Client: My target is a thiol-disulfide isomerase from the FCB group: MVLFFSVSLLGCKSTSDNLSWKENLDEALKTAQLENKTVLVNFTGSDWCIWCKRLNEEVFSKPEFAEYAEKNLVLVKIDFPREKEQTQETKFYNQQLAAQYKIEGYPTIVLLRKDGSQLGVTGYQEGGATSYVQHLQSFK

My starting design is a nanobody: EVQLVESGGGLVQAGGSLRLSCAASGSISDFESMGWYRQAPGKQRVVVASIFSDGDAYYSNSVKGRFTISRDNAKNTVYLQMNSLKPEDTAVYYCWLLLPDSGFYWGQGTQVTVSS

A model of the two together, with the target as the first chain:
């Protein structure tokens, strides 16, 4: 008797599975220039930061965000984990960006124009993905 | 609340040395790293050196071999020994403290001026 329990694939692969989170800002800015997009930089503590986890669950994992991001954003994740391993080179690179933008808390979302100029800074917002997309759109 | 106080900056001739200190005041139960960045007028903030809680140190290429970061656990203090100073090292030097539960704390800065 062979029981194949289908791995629970409830629903389609979310469009969040198709989102590419880069780890290099220079690479992201080049892509943003070519594709005429805004850069969203997510300064996060992926394995400890409660508000970062909530932002991911309530916004970044949702189809509404993925649809917006695919057309309008180049995504960058700058992670400061407690337990997940990173090379010392990656940690040092991330510290450089934290210093550059003087990051004071998590999550911090920095929006950059394709030329690298700062469009805005924000963080966690209640209201879910549709509301958060509208919030991001409010930055000029 | 944690506050960072830098000291040891000043004017020095090229080829000289300075030692910067950064003392963390307040309650620190755990930390990930401490370090130094600098900013010259009109320039970006650039990390110079980082020391992790396990004692591992990392340096920017521009200062490697000339600068040494160290810390005194008993005093919650981080040091930057700057040898063979060059005019391009002229900047305001800021320390930082990274706490895993709170993020970064940034110092107020100390001026270092290297005359030719």

How does it sit?

Consultant: All structures and binding outcomes here are computed, not measured. With each chain numbered sequentially, the binder's framework and CDR2 cover a helical stretch of the target from Gln88 to Gln100. Binder Ser33 and Ser50 hydrogen-bond to target Gln95, while CDR3 reaches the target's loop residues Phe80 and Arg82.

Client: What does F104M do in CDR3?

Consultant: It is predicted to bind far worse. Binder Phe104 rests against target Phe80 and Ala98, and with methionine the nanobody has no reliable placement. A flexible chain probably cannot replace the ring's broad surface.

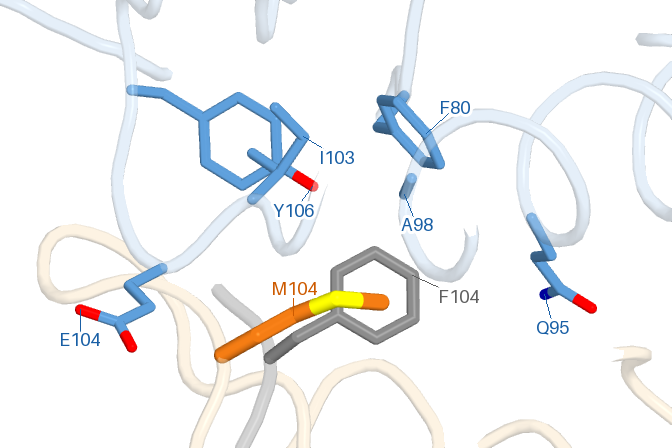
F104M, with the old side chain gray, the new one orange, and target residues including Phe80 and Ala98 blue. These views use one predicted model apiece and draw its polar contacts as dashes; only those that persist from model to model count as bonds in the text.

Client: And Y59W in CDR2?

Consultant: That variant ranks worse. Either ring only grazes target Phe92, so the contacts don't explain the drop.

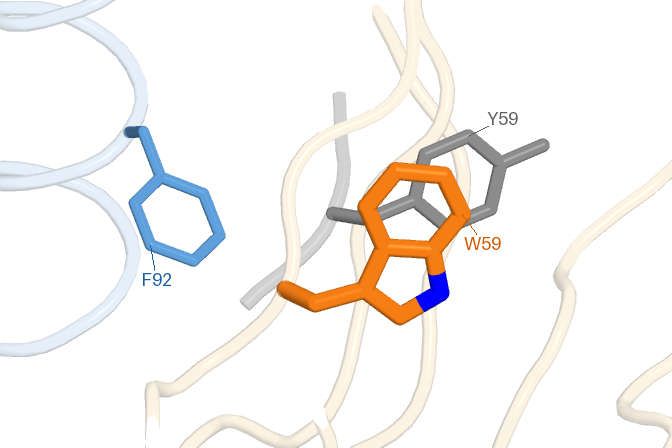
Y59W beside target Phe92.

Client: What about D101V+F104M?

Consultant: Computed binding goes down sharply. The pair removes binder Asp101's salt bridge to target Arg82 along with the Phe104 ring, and no dependable pose emerges. F104M alone already does badly, so valine's share is unclear.

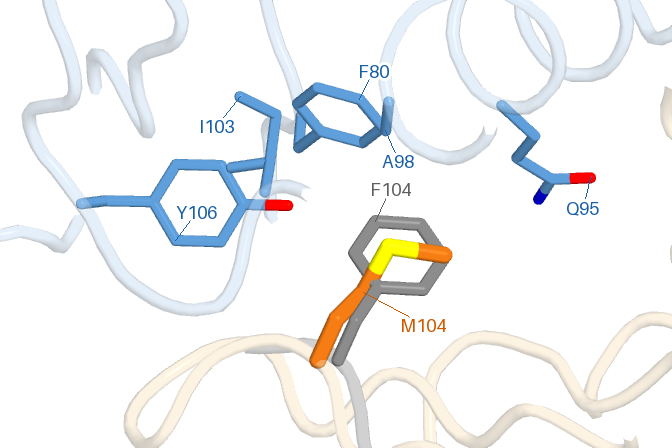
F104M near target Phe80, Gln95 and Ala98.

Client: How does E32G in CDR1 fare?

Consultant: It comes out far behind in the prediction. Binder Glu32 merely brushes target Pro81, yet with glycine the binding mode becomes uncertain. Glycine may make the loop too flexible.

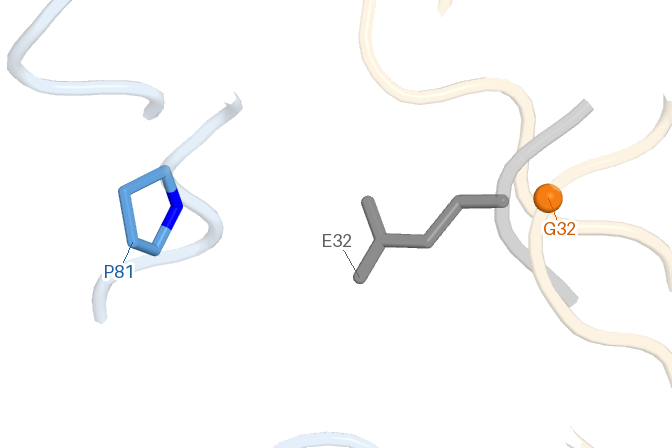
E32G beside target Pro81.

Client: What happens with P100A in CDR3?

Consultant: The modelled interface improves, making this the best design so far. Proline hardly reaches target Arg82, whereas alanine packs against it, and the arginine's salt bridge switches from binder Asp101 to Asp30. Removing proline's backbone constraint may let the loop settle differently.

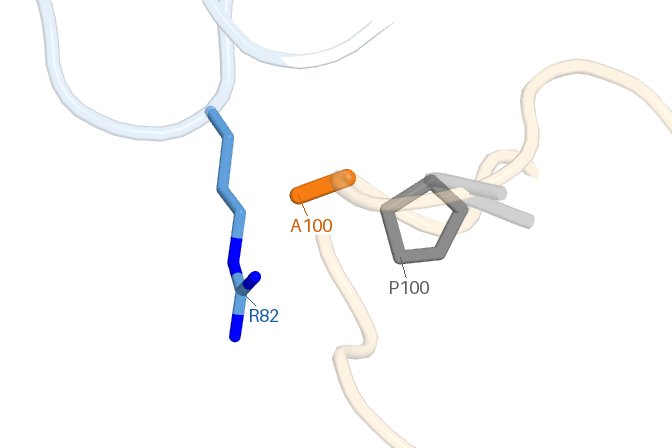
P100A beside target Arg82.

Client: And adding D54E+S102R?

Consultant: The pair is predicted to bind better, and both edits carry forward. Binder Asp54 hydrogen-bonds to target Gln88; the longer Glu54 has no lasting contact, and binder Asp56 takes over that bond. Binder Ser102 skims target Trp48 and Tyr106, while Arg102 skims only Trp48. Neither edit can be credited separately.

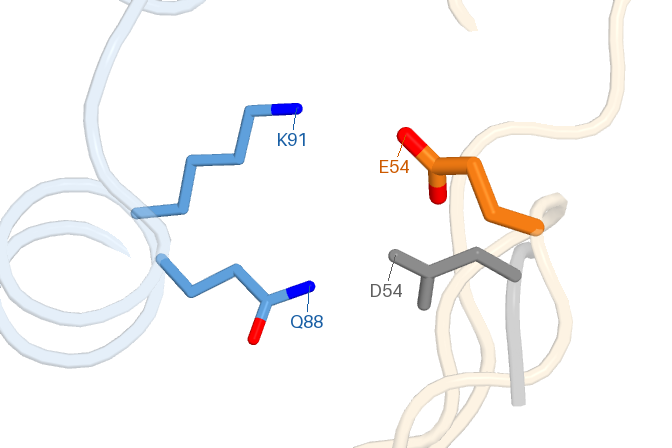
D54E near target Gln88 and Lys91.

Client: What does Y59W do on this background?

Consultant: It ranks far worse than the best design so far. Contact with target Phe92 stays marginal, and binder Phe52 gains packing against target Gln95. The larger indole might disturb its own neighbours, but the contacts show no clear cause.

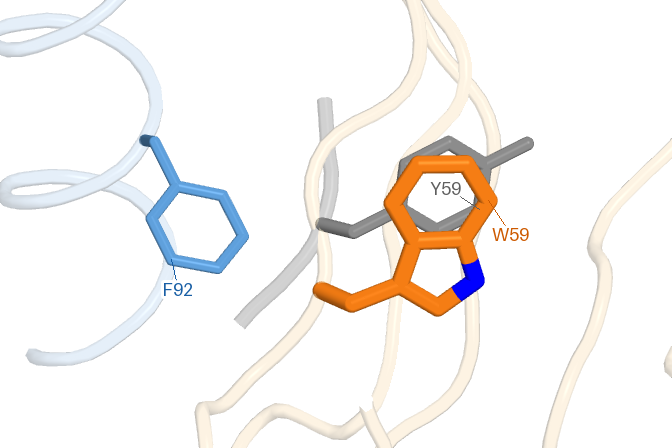
Y59W next to target Phe92.

Client: How about F31L in CDR1?

Consultant: Computed binding goes up, and the edit is kept. Neither side chain holds a contact with the target. Binder Glu32 even loses a salt bridge to target Lys91, and binder Tyr58 leaves target Glu89. Any benefit is presumably indirect, perhaps through the shape of CDR1.

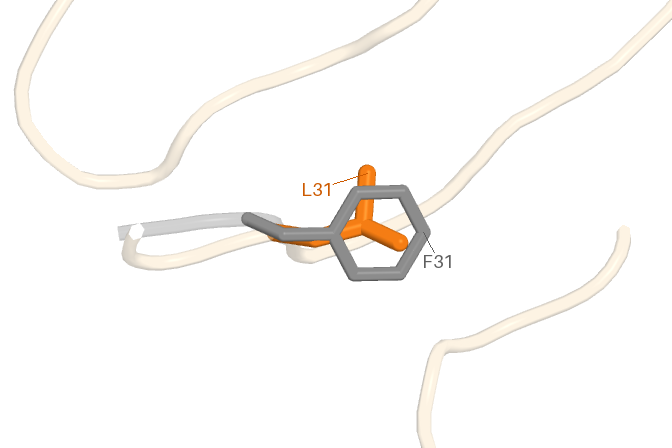
F31L, with no target residue close enough to draw.

Client: What comes of D101T+R102F?

Consultant: The modelled interface deteriorates. Binder Thr101 packs against target Trp48 and Arg82, which aspartate only brushes, while Phe102 grazes Trp48 as arginine does. Binder Tyr58 also regains target Glu89. Losing two charged loop residues may outweigh the added packing, though their effects aren't separated.

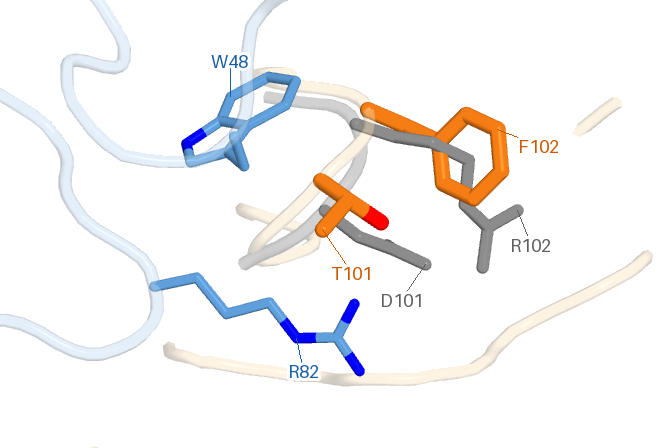
D101T+R102F near target Trp48 and Arg82.

Client: And W96Q in CDR3?

Consultant: It is predicted to bind much worse. Binder Trp96 lies against target Gln95, and the glutamine variant cannot be placed with confidence. The flat indole likely provides support that a smaller, polar side chain cannot.

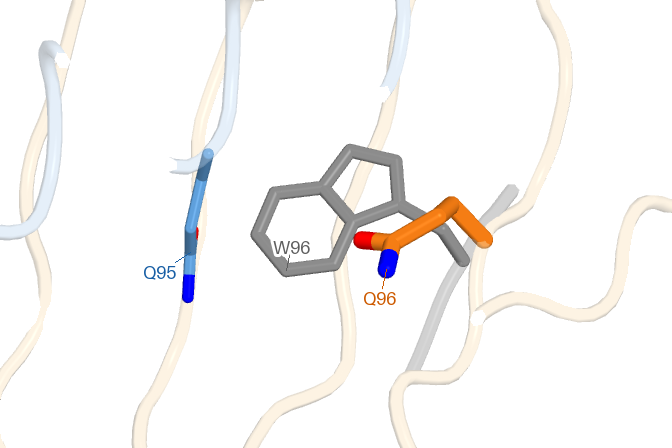
W96Q beside target Gln95.

Client: What about D101L alone?

Consultant: It falls far behind in the prediction. Leucine packs against target Arg82, where aspartate has only light contact, and binder Phe52 and Tyr58 gain packing too. Every variant replacing Asp101 does worse, suggesting that a negative charge suits this spot near the arginine.

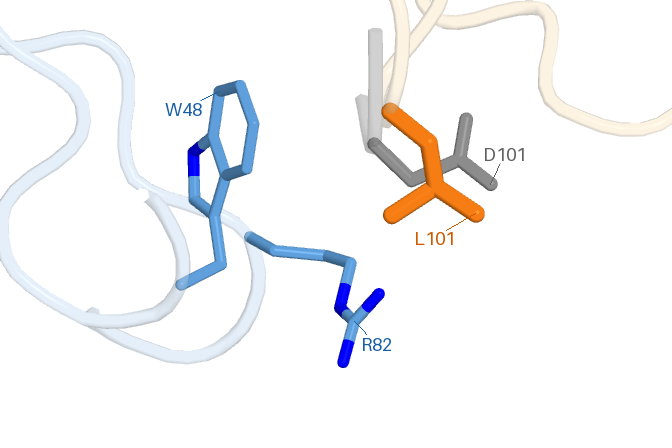
D101L near target Trp48 and Arg82.

Client: How does F104M fare in the best design so far?

Consultant: Computed binding drops steeply. Binder Phe104 now nestles against target Phe80, Gln95 and Ala98, whereas methionine only skims Ala98, Ile103, Glu104 and Tyr106. Binder Trp106 also loses its packing against target Lys102, so the ring may help seat its neighbour.

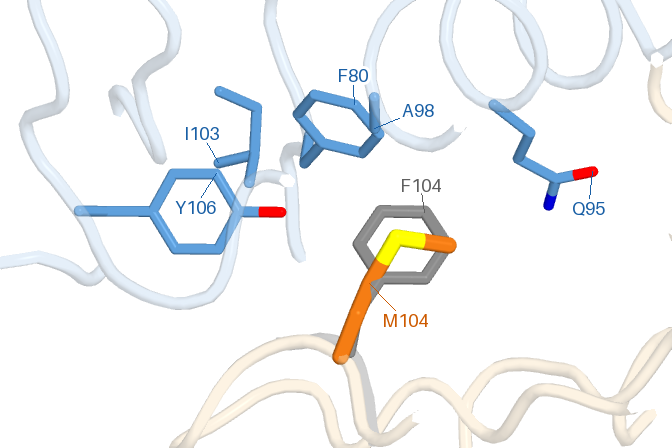
F104M among target Phe80, Ala98, Ile103 and Tyr106.

Client: And D30G in CDR1?

Consultant: This variant ranks worse. Glycine gives up binder Asp30's salt bridge to target Arg82 and offers no stable contact. Binder Asp101 takes the bridge back and packs against target Trp48, apparently without fully compensating.

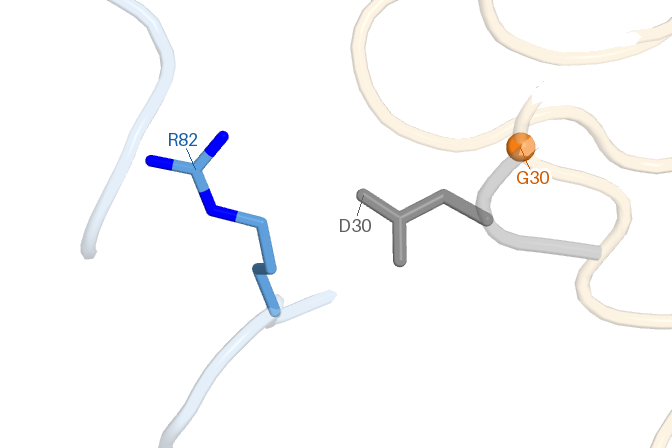
D30G beside target Arg82.

Client: What does S50Q+A100Q do?

Consultant: The modelled interface deteriorates badly. Binder Gln50 keeps serine's contacts with target Phe92 and Gln95, and binder position 100 stays in faint contact with target Arg82. Despite some new contacts elsewhere, binder Tyr37 and Arg45 lose target Ala99, and binder Gln44 stops packing against target Gln100. The added bulk may shift the framework, but either edit could be responsible.

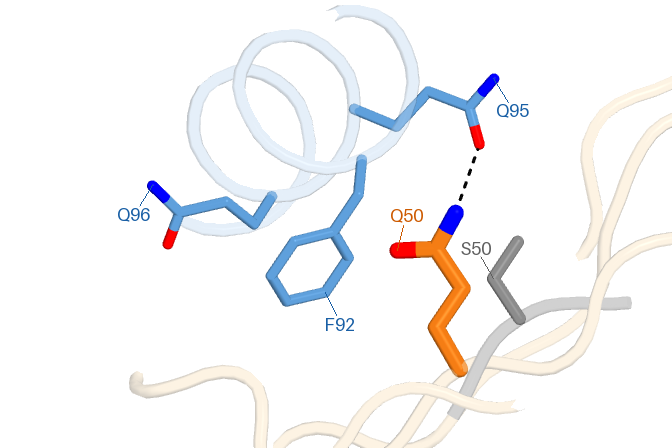
S50Q near target Phe92, Gln95 and Gln96.

Client: What about F104V?

Consultant: It is predicted to bind far worse. Without the ring against target Phe80, Gln95 and Ala98, no convincing pose remains. Short, branched valine and flexible methionine both fall short, so hydrophobicity alone seems insufficient.

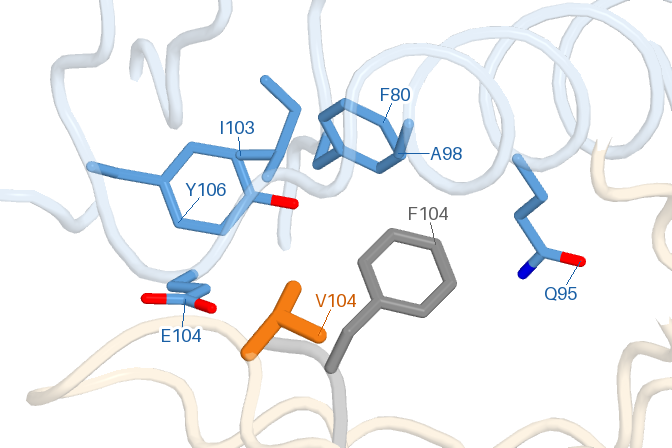
F104V near target Phe80, Gln95 and Ala98.

Client: And E32D?

Consultant: It ranks about the same, so Glu32 stays. Glutamate lightly touches target Pro81, Lys91 and Gln95. Aspartate forms a salt bridge to Lys91, and binder Glu54 gains a hydrogen bond to target Gln88, without evident benefit. Unlike glycine, either acid appears to suit this loop.

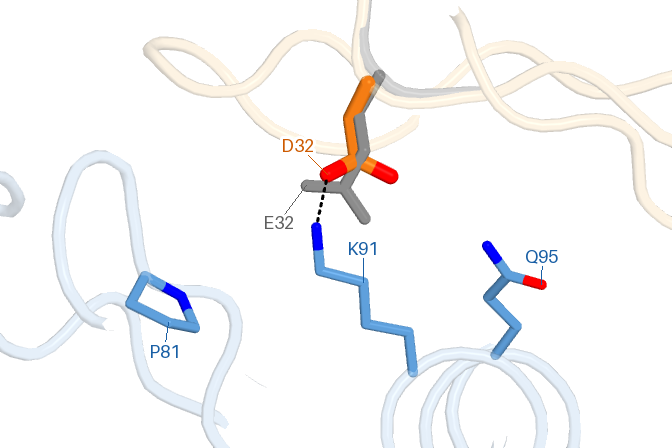
E32D near target Pro81, Lys91 and Gln95.

Client: How does S33H do?

Consultant: Computed binding goes down heavily. Binder Ser33 hydrogen-bonds to target Gln95, and with histidine the complex has no trustworthy arrangement. There is probably room for a hydroxyl here but not a ring.

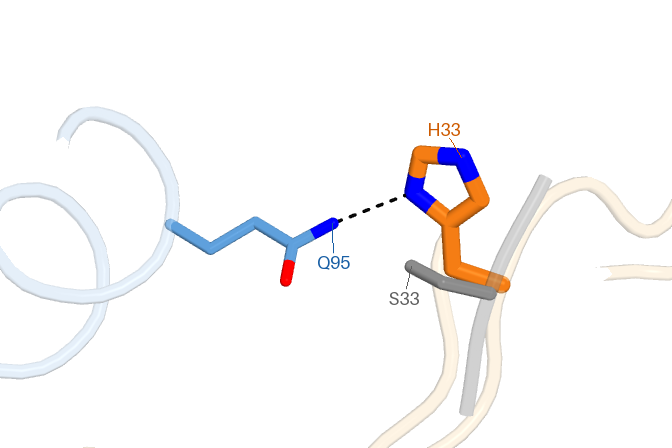
S33H beside target Gln95.

Client: Which design is best overall?

Consultant: The one with F31L+D54E+P100A+S102R, which has a confidently modelled interface and is predicted to bind far better than the start: EVQLVESGGGLVQAGGSLRLSCAASGSISDLESMGWYRQAPGKQRVVVASIFSEGDAYYSNSVKGRFTISRDNAKNTVYLQMNSLKPEDTAVYYCWLLLADRGFYWGQGTQVTVSS

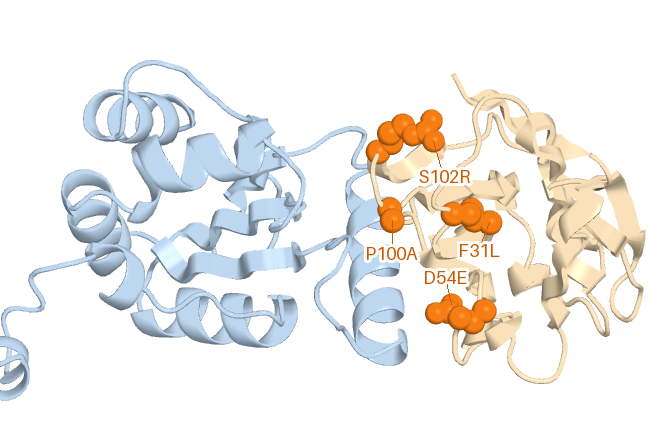
The final complex, with the target pale blue, the binder pale orange and the changed side chains as orange spheres.

Client: So what does this target want from a binder?

Consultant: The predictions favor surrounding target Gln95 with small hydrogen-bonding residues, binder Ser33 and probably Ser50, and large aromatics, binder Trp96 and Phe104. Near target Arg82, they favor aspartate at binder positions 30 and 101, and alanine over proline at 100.

Binder Val47, Phe52, Asp56 and Tyr58 cover the target helix around Gln88 and Phe92, while binder Tyr37, Gln44, Arg45 and Trp106 meet target Ala98 through Ile103. No variant tests those binder positions.

The predictions argue against removing the binder's rings at 96 and 104, adding bulk at 33 or 59, and placing glycine at 30 or 32 or leucine at 101. Extra contacts alone do not reliably raise computed binding.